# Changing a minibinder against YkyB-like protein

The target is a YkyB-like protein from Bacillota.

Target sequence: MRYLKQNELDLASRYLFLSMAITVIRQDRKHMEQGKFKIKEPYMEMLGKMELEARKERRELRKQMDQMKLQVVESGRNDSFTSFLFLAHGYEEKRNYFNPAIRKKVENILFELMRRSQRSVQHDDQQPKVSNGNGPQE

Starting binder: MSESERKVIRKIIKAAEKAIKPLKKKLKYLKKKGNPKNARDRRKIWDLESKISAAEDIVAYLKEELR

All structures and shifts in binding described here come from a computational model that judges predicted interfaces, and none is measured.

## Ser50 to glutamate

The starting binder is the first template, the design to beat. This mutant puts glutamate in place of Ser50, which hydrogen-bonds from the binder's second helix to the target's Asn96. By the model, it is less likely to bind. No reliable pose emerges, perhaps because a long side chain cannot reproduce serine's short-range bond.

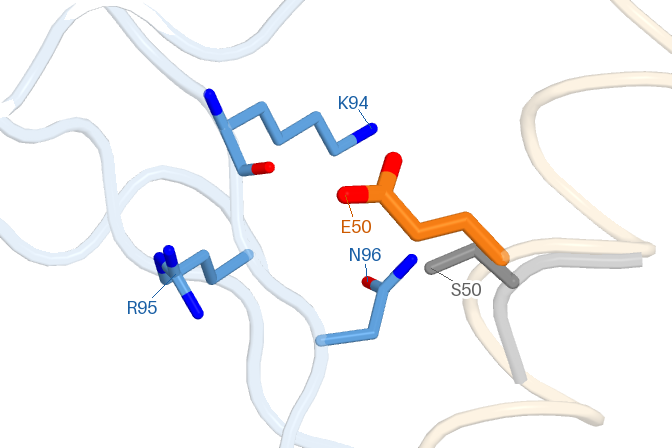
Glutamate at 50, overlaid on the template's pose near Lys94, Arg95 and Asn96, with the old side chain gray, the new orange and target residues blue. The close-ups each come from a single predicted structure, whose polar contacts are dashed; the text goes by what most predictions agree on, which may be fewer bonds.

## Ala19 to leucine, Leu23 to tyrosine, Trp46 to phenylalanine

Leucine goes in place of Ala19, tyrosine in place of Leu23 and phenylalanine in place of Trp46. Ala19 grazes the target's Ser80 and Phe98, Leu23 rests against its Phe81, and Trp46 has no lasting contact. The model finds binding less likely and cannot place the mutant with confidence. Added bulk on the first helix may crowd the target's rings, but no single change can be blamed.

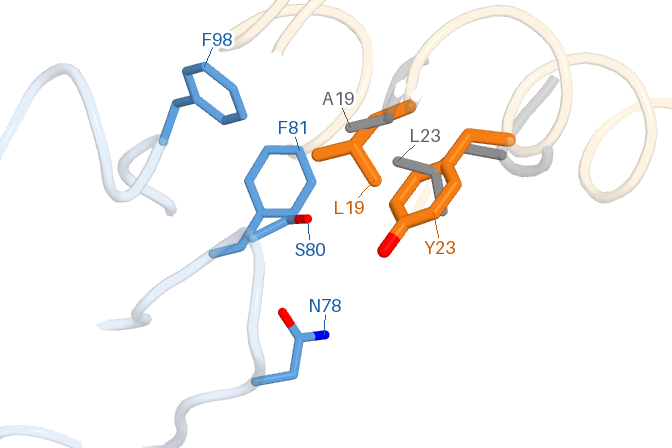
Leu19 and Tyr23 overlaid on the template's pose, near the target's Ser80, Phe81 and Phe98.

## Ala15 to isoleucine, Ala19 to valine, Asp47 to glutamate

This mutant has isoleucine in place of Ala15, valine in place of Ala19 and glutamate in place of Asp47. Both alanines brush the target's Phe98, while Asp47 forms a salt bridge to its Lys94 and a hydrogen bond to its Asn96. The modelled likelihood of binding is about unchanged, so the template stays.

Glu47 keeps both polar links, Val19 settles against Ser80, Phe81 and Phe98, and Ile15 only skims Phe98 and Pro100. The binder's Ala55 and Leu62 also gain contacts. More contact evidently need not improve a design.

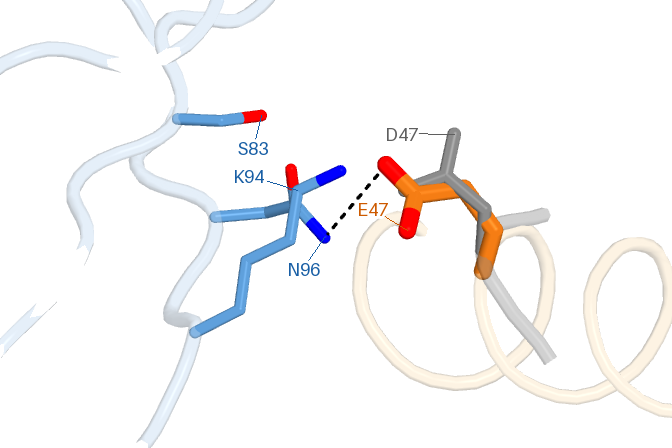
Glutamate at 47 with the target's Ser83, Lys94 and Asn96.

## Ser50 to aspartate

Aspartate in place of Ser50 offers a different partner to the target's Asn96. This mutant is less likely to bind, by the model, and its placement is uncertain. Though shorter than glutamate, aspartate is still larger than serine and cannot donate a hydrogen bond as a hydroxyl does.

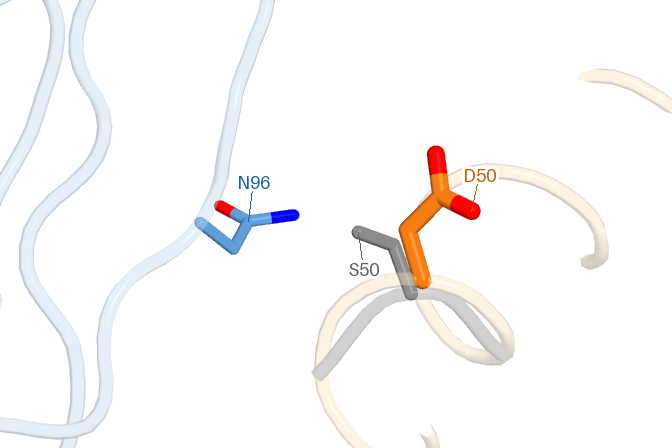
Aspartate at 50 overlaid on the template's pose, beside the target's Asn96.

## Ile12 to tryptophan

Tryptophan goes in place of Ile12, which lies against the target's Pro100 from the first helix. Binding becomes less likely in the model, with no dependable pose. The broad double ring may fit poorly where a compact hydrocarbon meets the proline.

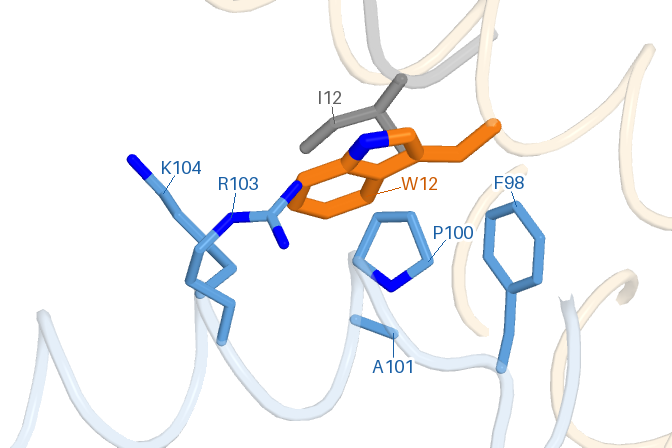
Tryptophan at 12 near the target's Phe98, Pro100 and Lys104.

## Lys51 to serine

Here serine stands in place of Lys51, a second-helix residue lying against the target's Phe81 and Asn96. The model rates the mutant less likely to bind and settles on no pose. Lysine's long carbon chain can cover an aromatic ring, and serine probably falls short.

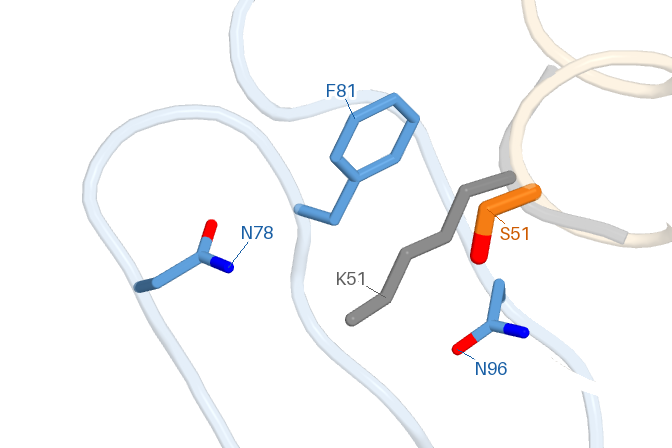
Serine at 51 overlaid on the template's pose, near the target's Asn78, Phe81 and Asn96.

## Lys51 to threonine

Threonine in place of Lys51 presents a short, branched side chain to the same two target residues. The predicted chance of binding drops, and the pose is unresolved. One methyl group more than serine apparently cannot replace lysine's reach or charge.

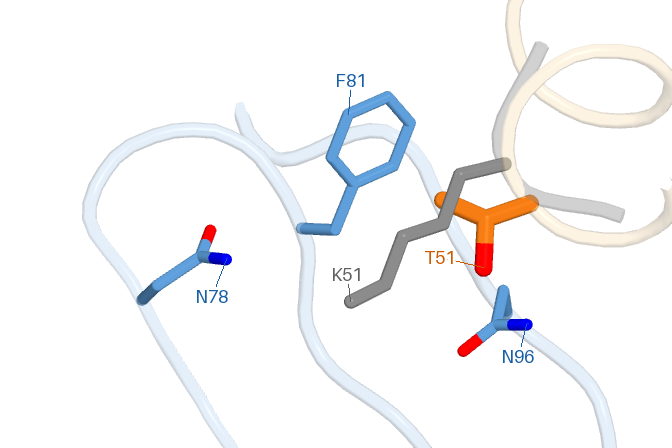
Threonine at 51 overlaid on the template's pose, near the target's Phe81 and Asn96.

## Ile12 to asparagine

Asparagine in place of Ile12 brings a polar group to the contact with the target's Pro100. By the model, this mutant is less likely to bind, and it has no convincing placement. Together with tryptophan, it suggests that both size and nonpolar character matter here.

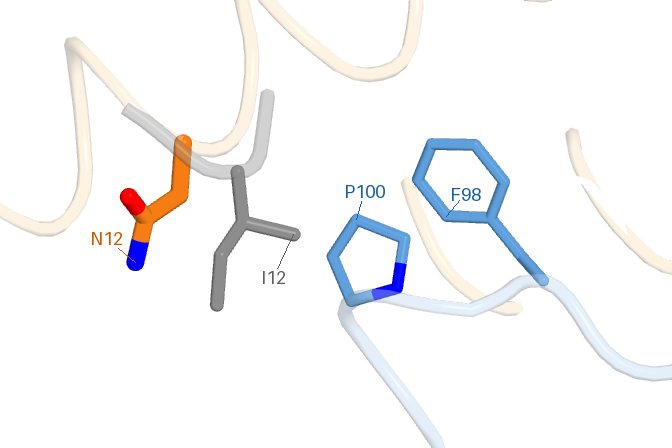
Asparagine at 12 overlaid on the template's pose, near the target's Phe98 and Pro100.

## Ala16 to glutamate

This mutant carries glutamate in place of Ala16, whose methyl group sits against the target's Phe98. The model considers it less likely to bind and gives no trustworthy pose. A spot suited to alanine probably has neither room for glutamate nor a partner for its charge.

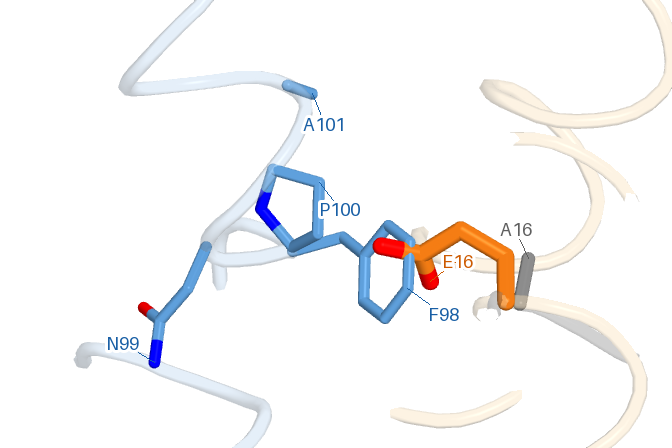
Glutamate at 16 overlaid on the template's pose, near the target's Phe98, Asn99 and Pro100.

## Leu23 to phenylalanine

Phenylalanine goes in place of Leu23, the first-helix neighbor of the target's Phe81. Binding is less likely, by the model, and the arrangement is uncertain. Aromatic rings can pair well, but this result and the earlier tyrosine mutant hint that leucine's shape fits better.

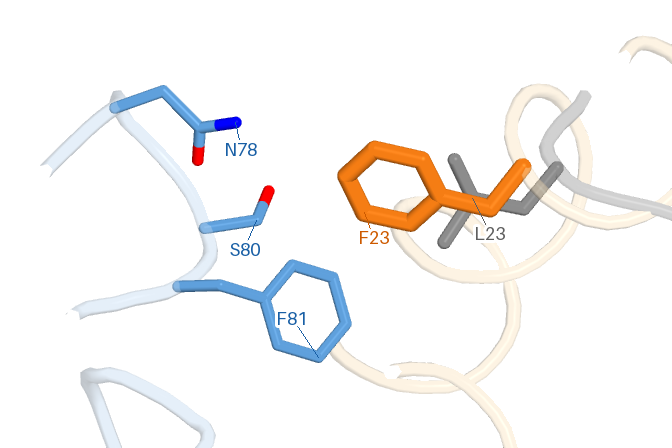
Phenylalanine at 23 overlaid on the template's pose, near the target's Asn78, Ser80 and Phe81.

## Ser50 to leucine

Leucine in place of Ser50 sets a hydrocarbon where the hydroxyl bonds to the target's Asn96. The mutant comes out less likely to bind in the model, without a firm pose. Since leucine is neutral, charge alone cannot explain this position; small size or the hydroxyl probably matters.

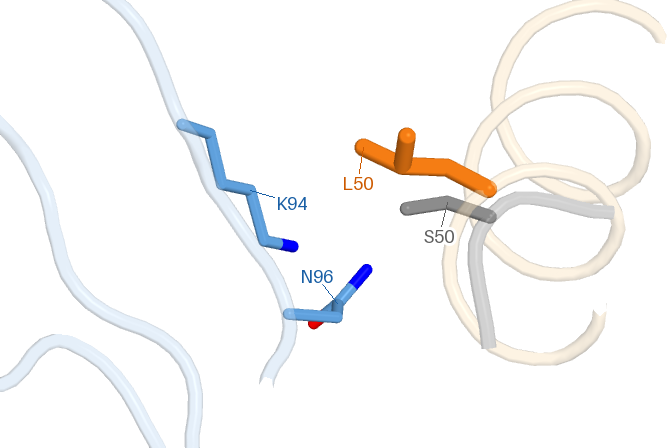
Leucine at 50 overlaid on the template's pose, near the target's Lys94 and Asn96.

## Lys51 to leucine

With leucine in place of Lys51, a purely nonpolar side chain takes the spot beside the target's Phe81 and Asn96. The model judges binding less likely and finds no clear placement. Hydrophobicity alone seems insufficient.

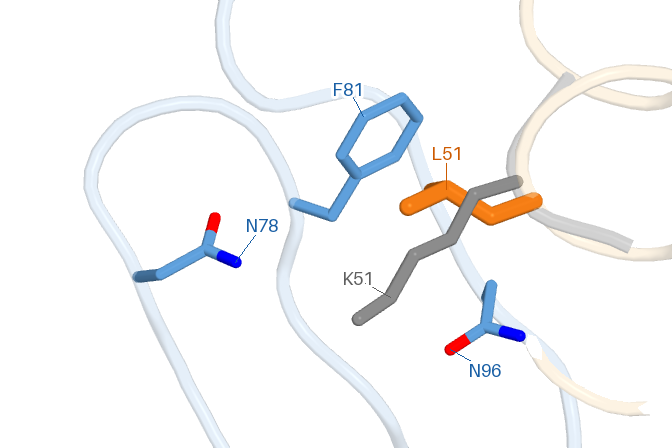
Leucine at 51 overlaid on the template's pose, near the target's Phe81 and Asn96.

## Lys51 to arginine

Arginine in place of Lys51 keeps a long, positive side chain by the target's Phe81 and Asn96. The modelled likelihood of binding falls, and the pose is again in doubt. The site may need lysine's particular combination of a slender chain and a compact charged tip.

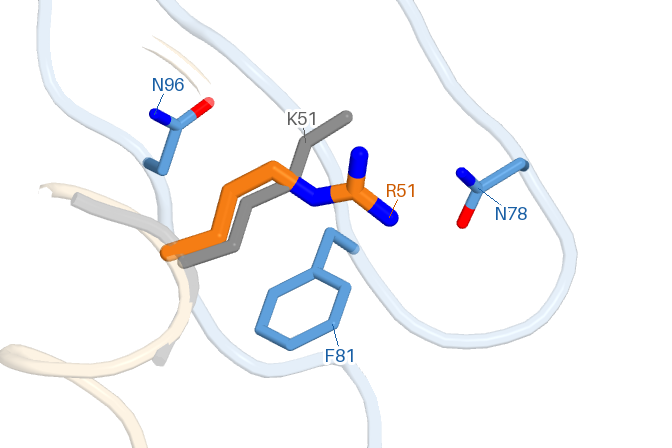
Arginine at 51 overlaid on the template's pose, near the target's Asn78, Phe81 and Asn96.

## Lys63 to glutamate

Glutamate in place of Lys63 reverses a charge near the end of the second helix, where the lysine has no lasting target contact. This mutant is more likely to bind, by the model, and becomes the template.

Glu63 also stays clear of the target, although the binder's Ala19 now rests against the target's Phe81. The contacts do not readily explain the gain; reducing the binder's excess positive charge is one possibility.

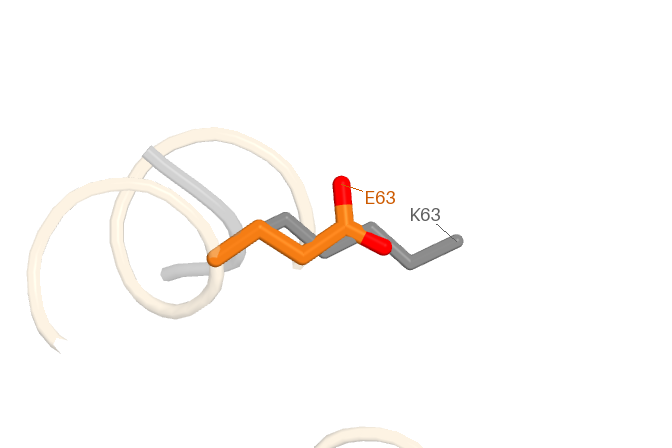
Glutamate at 63, with no target residue near enough to draw.

## Trp46 to tyrosine, Lys51 to glutamate, Ala54 to valine

Tyrosine goes in place of Trp46, glutamate in place of Lys51 and valine in place of Ala54. In this template Trp46 leans on the target's Lys94, Lys51 meets Phe81 and Asn96, and Ala54 grazes Asn96 and Phe98. The model finds the mutant far less likely to bind and cannot position it reliably. Losing Lys51 is a plausible cause, given the single changes there, but the other two may contribute.

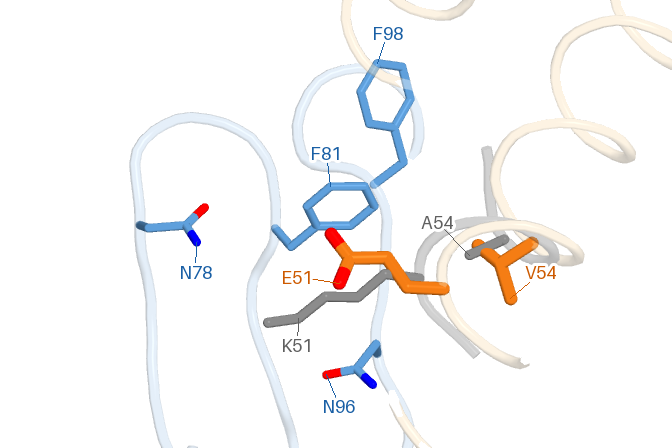
Val54 and Glu51 overlaid on the template's pose, near the target's Phe81, Asn96 and Phe98.

## Val8 to arginine

Arginine goes in place of Val8, which sits early in the first helix without steadily touching the target. By the model, binding is more likely, so this change joins Glu63 in the template.

Arg8 forms a salt bridge with the target's Glu107, probably helping by reaching a charge that valine cannot use. The binder's Leu62 gains contact with the target's Lys104, while Ala19 loses its packing against Phe81.

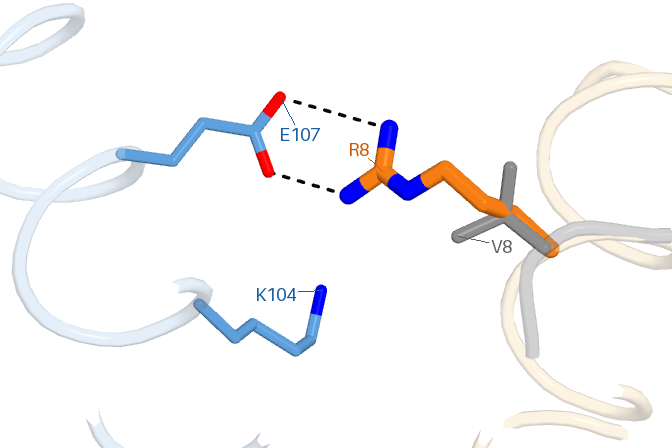
Arginine at 8 with the target's Lys104 and Glu107.

## Ser50 to glutamate, with Arg8 and Glu63

Glutamate in place of Ser50 returns on the current template, where the serine still bonds to the target's Asn96. The mutant is far less likely to bind, by the model, and has no credible pose. The gains elsewhere apparently cannot offset losing this small hydrogen-bonding residue.

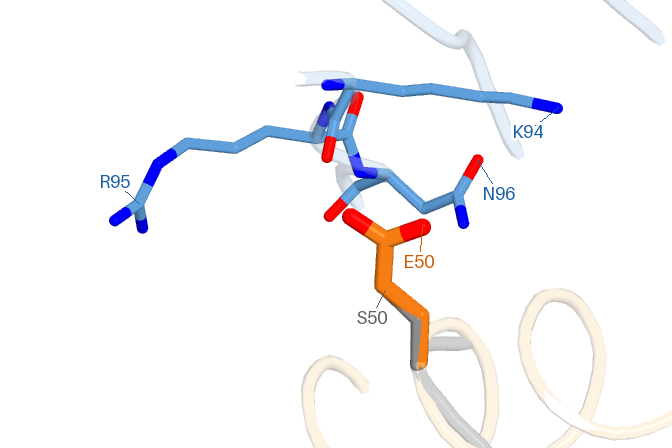
Glutamate at 50 overlaid on the template's pose, near the target's Lys94, Arg95 and Asn96.

## Lys21 to proline, Ser53 to glycine, Ile58 to valine

This mutant has proline in place of Lys21, glycine in place of Ser53 and valine in place of Ile58. Only Ile58 steadily touches the target, at Phe98 and Ala101. The model rates the mutant more likely to bind, and all three changes are kept.

Val58 retains both contacts, while Pro21 and Gly53 make no steady ones. The binder's Ile9 and Ile12 now meet the target's Lys104, and Ala15 closes against Phe98. Proline and glycine usually weaken helices, but with the smaller valine they may let these helices reseat. No one change can take the credit.

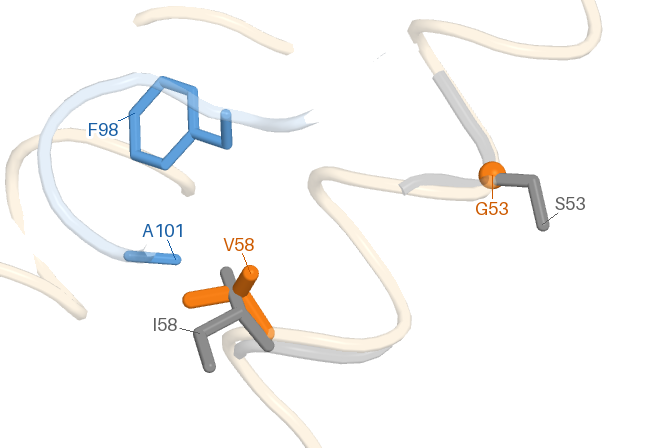
Val58 and Gly53, with the target's Phe98 and Ala101.

## What the predictions favor

The best design carries Arg8, Pro21, Gly53, Val58 and Glu63. By the model, it is far more likely to bind than the starting binder, and its interface is predicted with confidence.

Final binder: MSESERKRIRKIIKAAEKAIPPLKKKLKYLKKKGNPKNARDRRKIWDLESKIGAAEDVVAYLEEELR

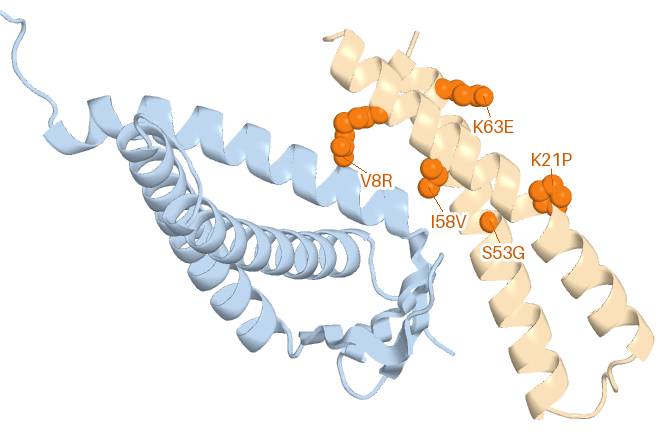
The final complex, with the target pale blue, the binder pale orange and the changed side chains as orange spheres.

The predictions favor compact nonpolar side chains over the target's rings. The binder's Ile12 covers Pro100, Ala15, Ala16 and Val58 meet Phe98, and Leu23 and Ala55 meet Phe81. Lys51 spans Phe81 and Asn96, and none of its tested replacements matches it.

Polar contacts complete the predicted interface. The target's Asn96 favors a small hydroxyl at binder position 50, and both it and Lys94 pair with an acid at 47. At the binder's N-terminal end, Arg8 pairs with the target's Glu107 and Glu5 with its Lys104, which also rests against the binder's Ile9 and Ile12.

The predictions argue against tryptophan or asparagine at 12, glutamate at 16, aromatic rings at 23, larger residues at 50 and replacing Lys51. They favor keeping these contacts intact while adding a complementary charge at the edge of the site.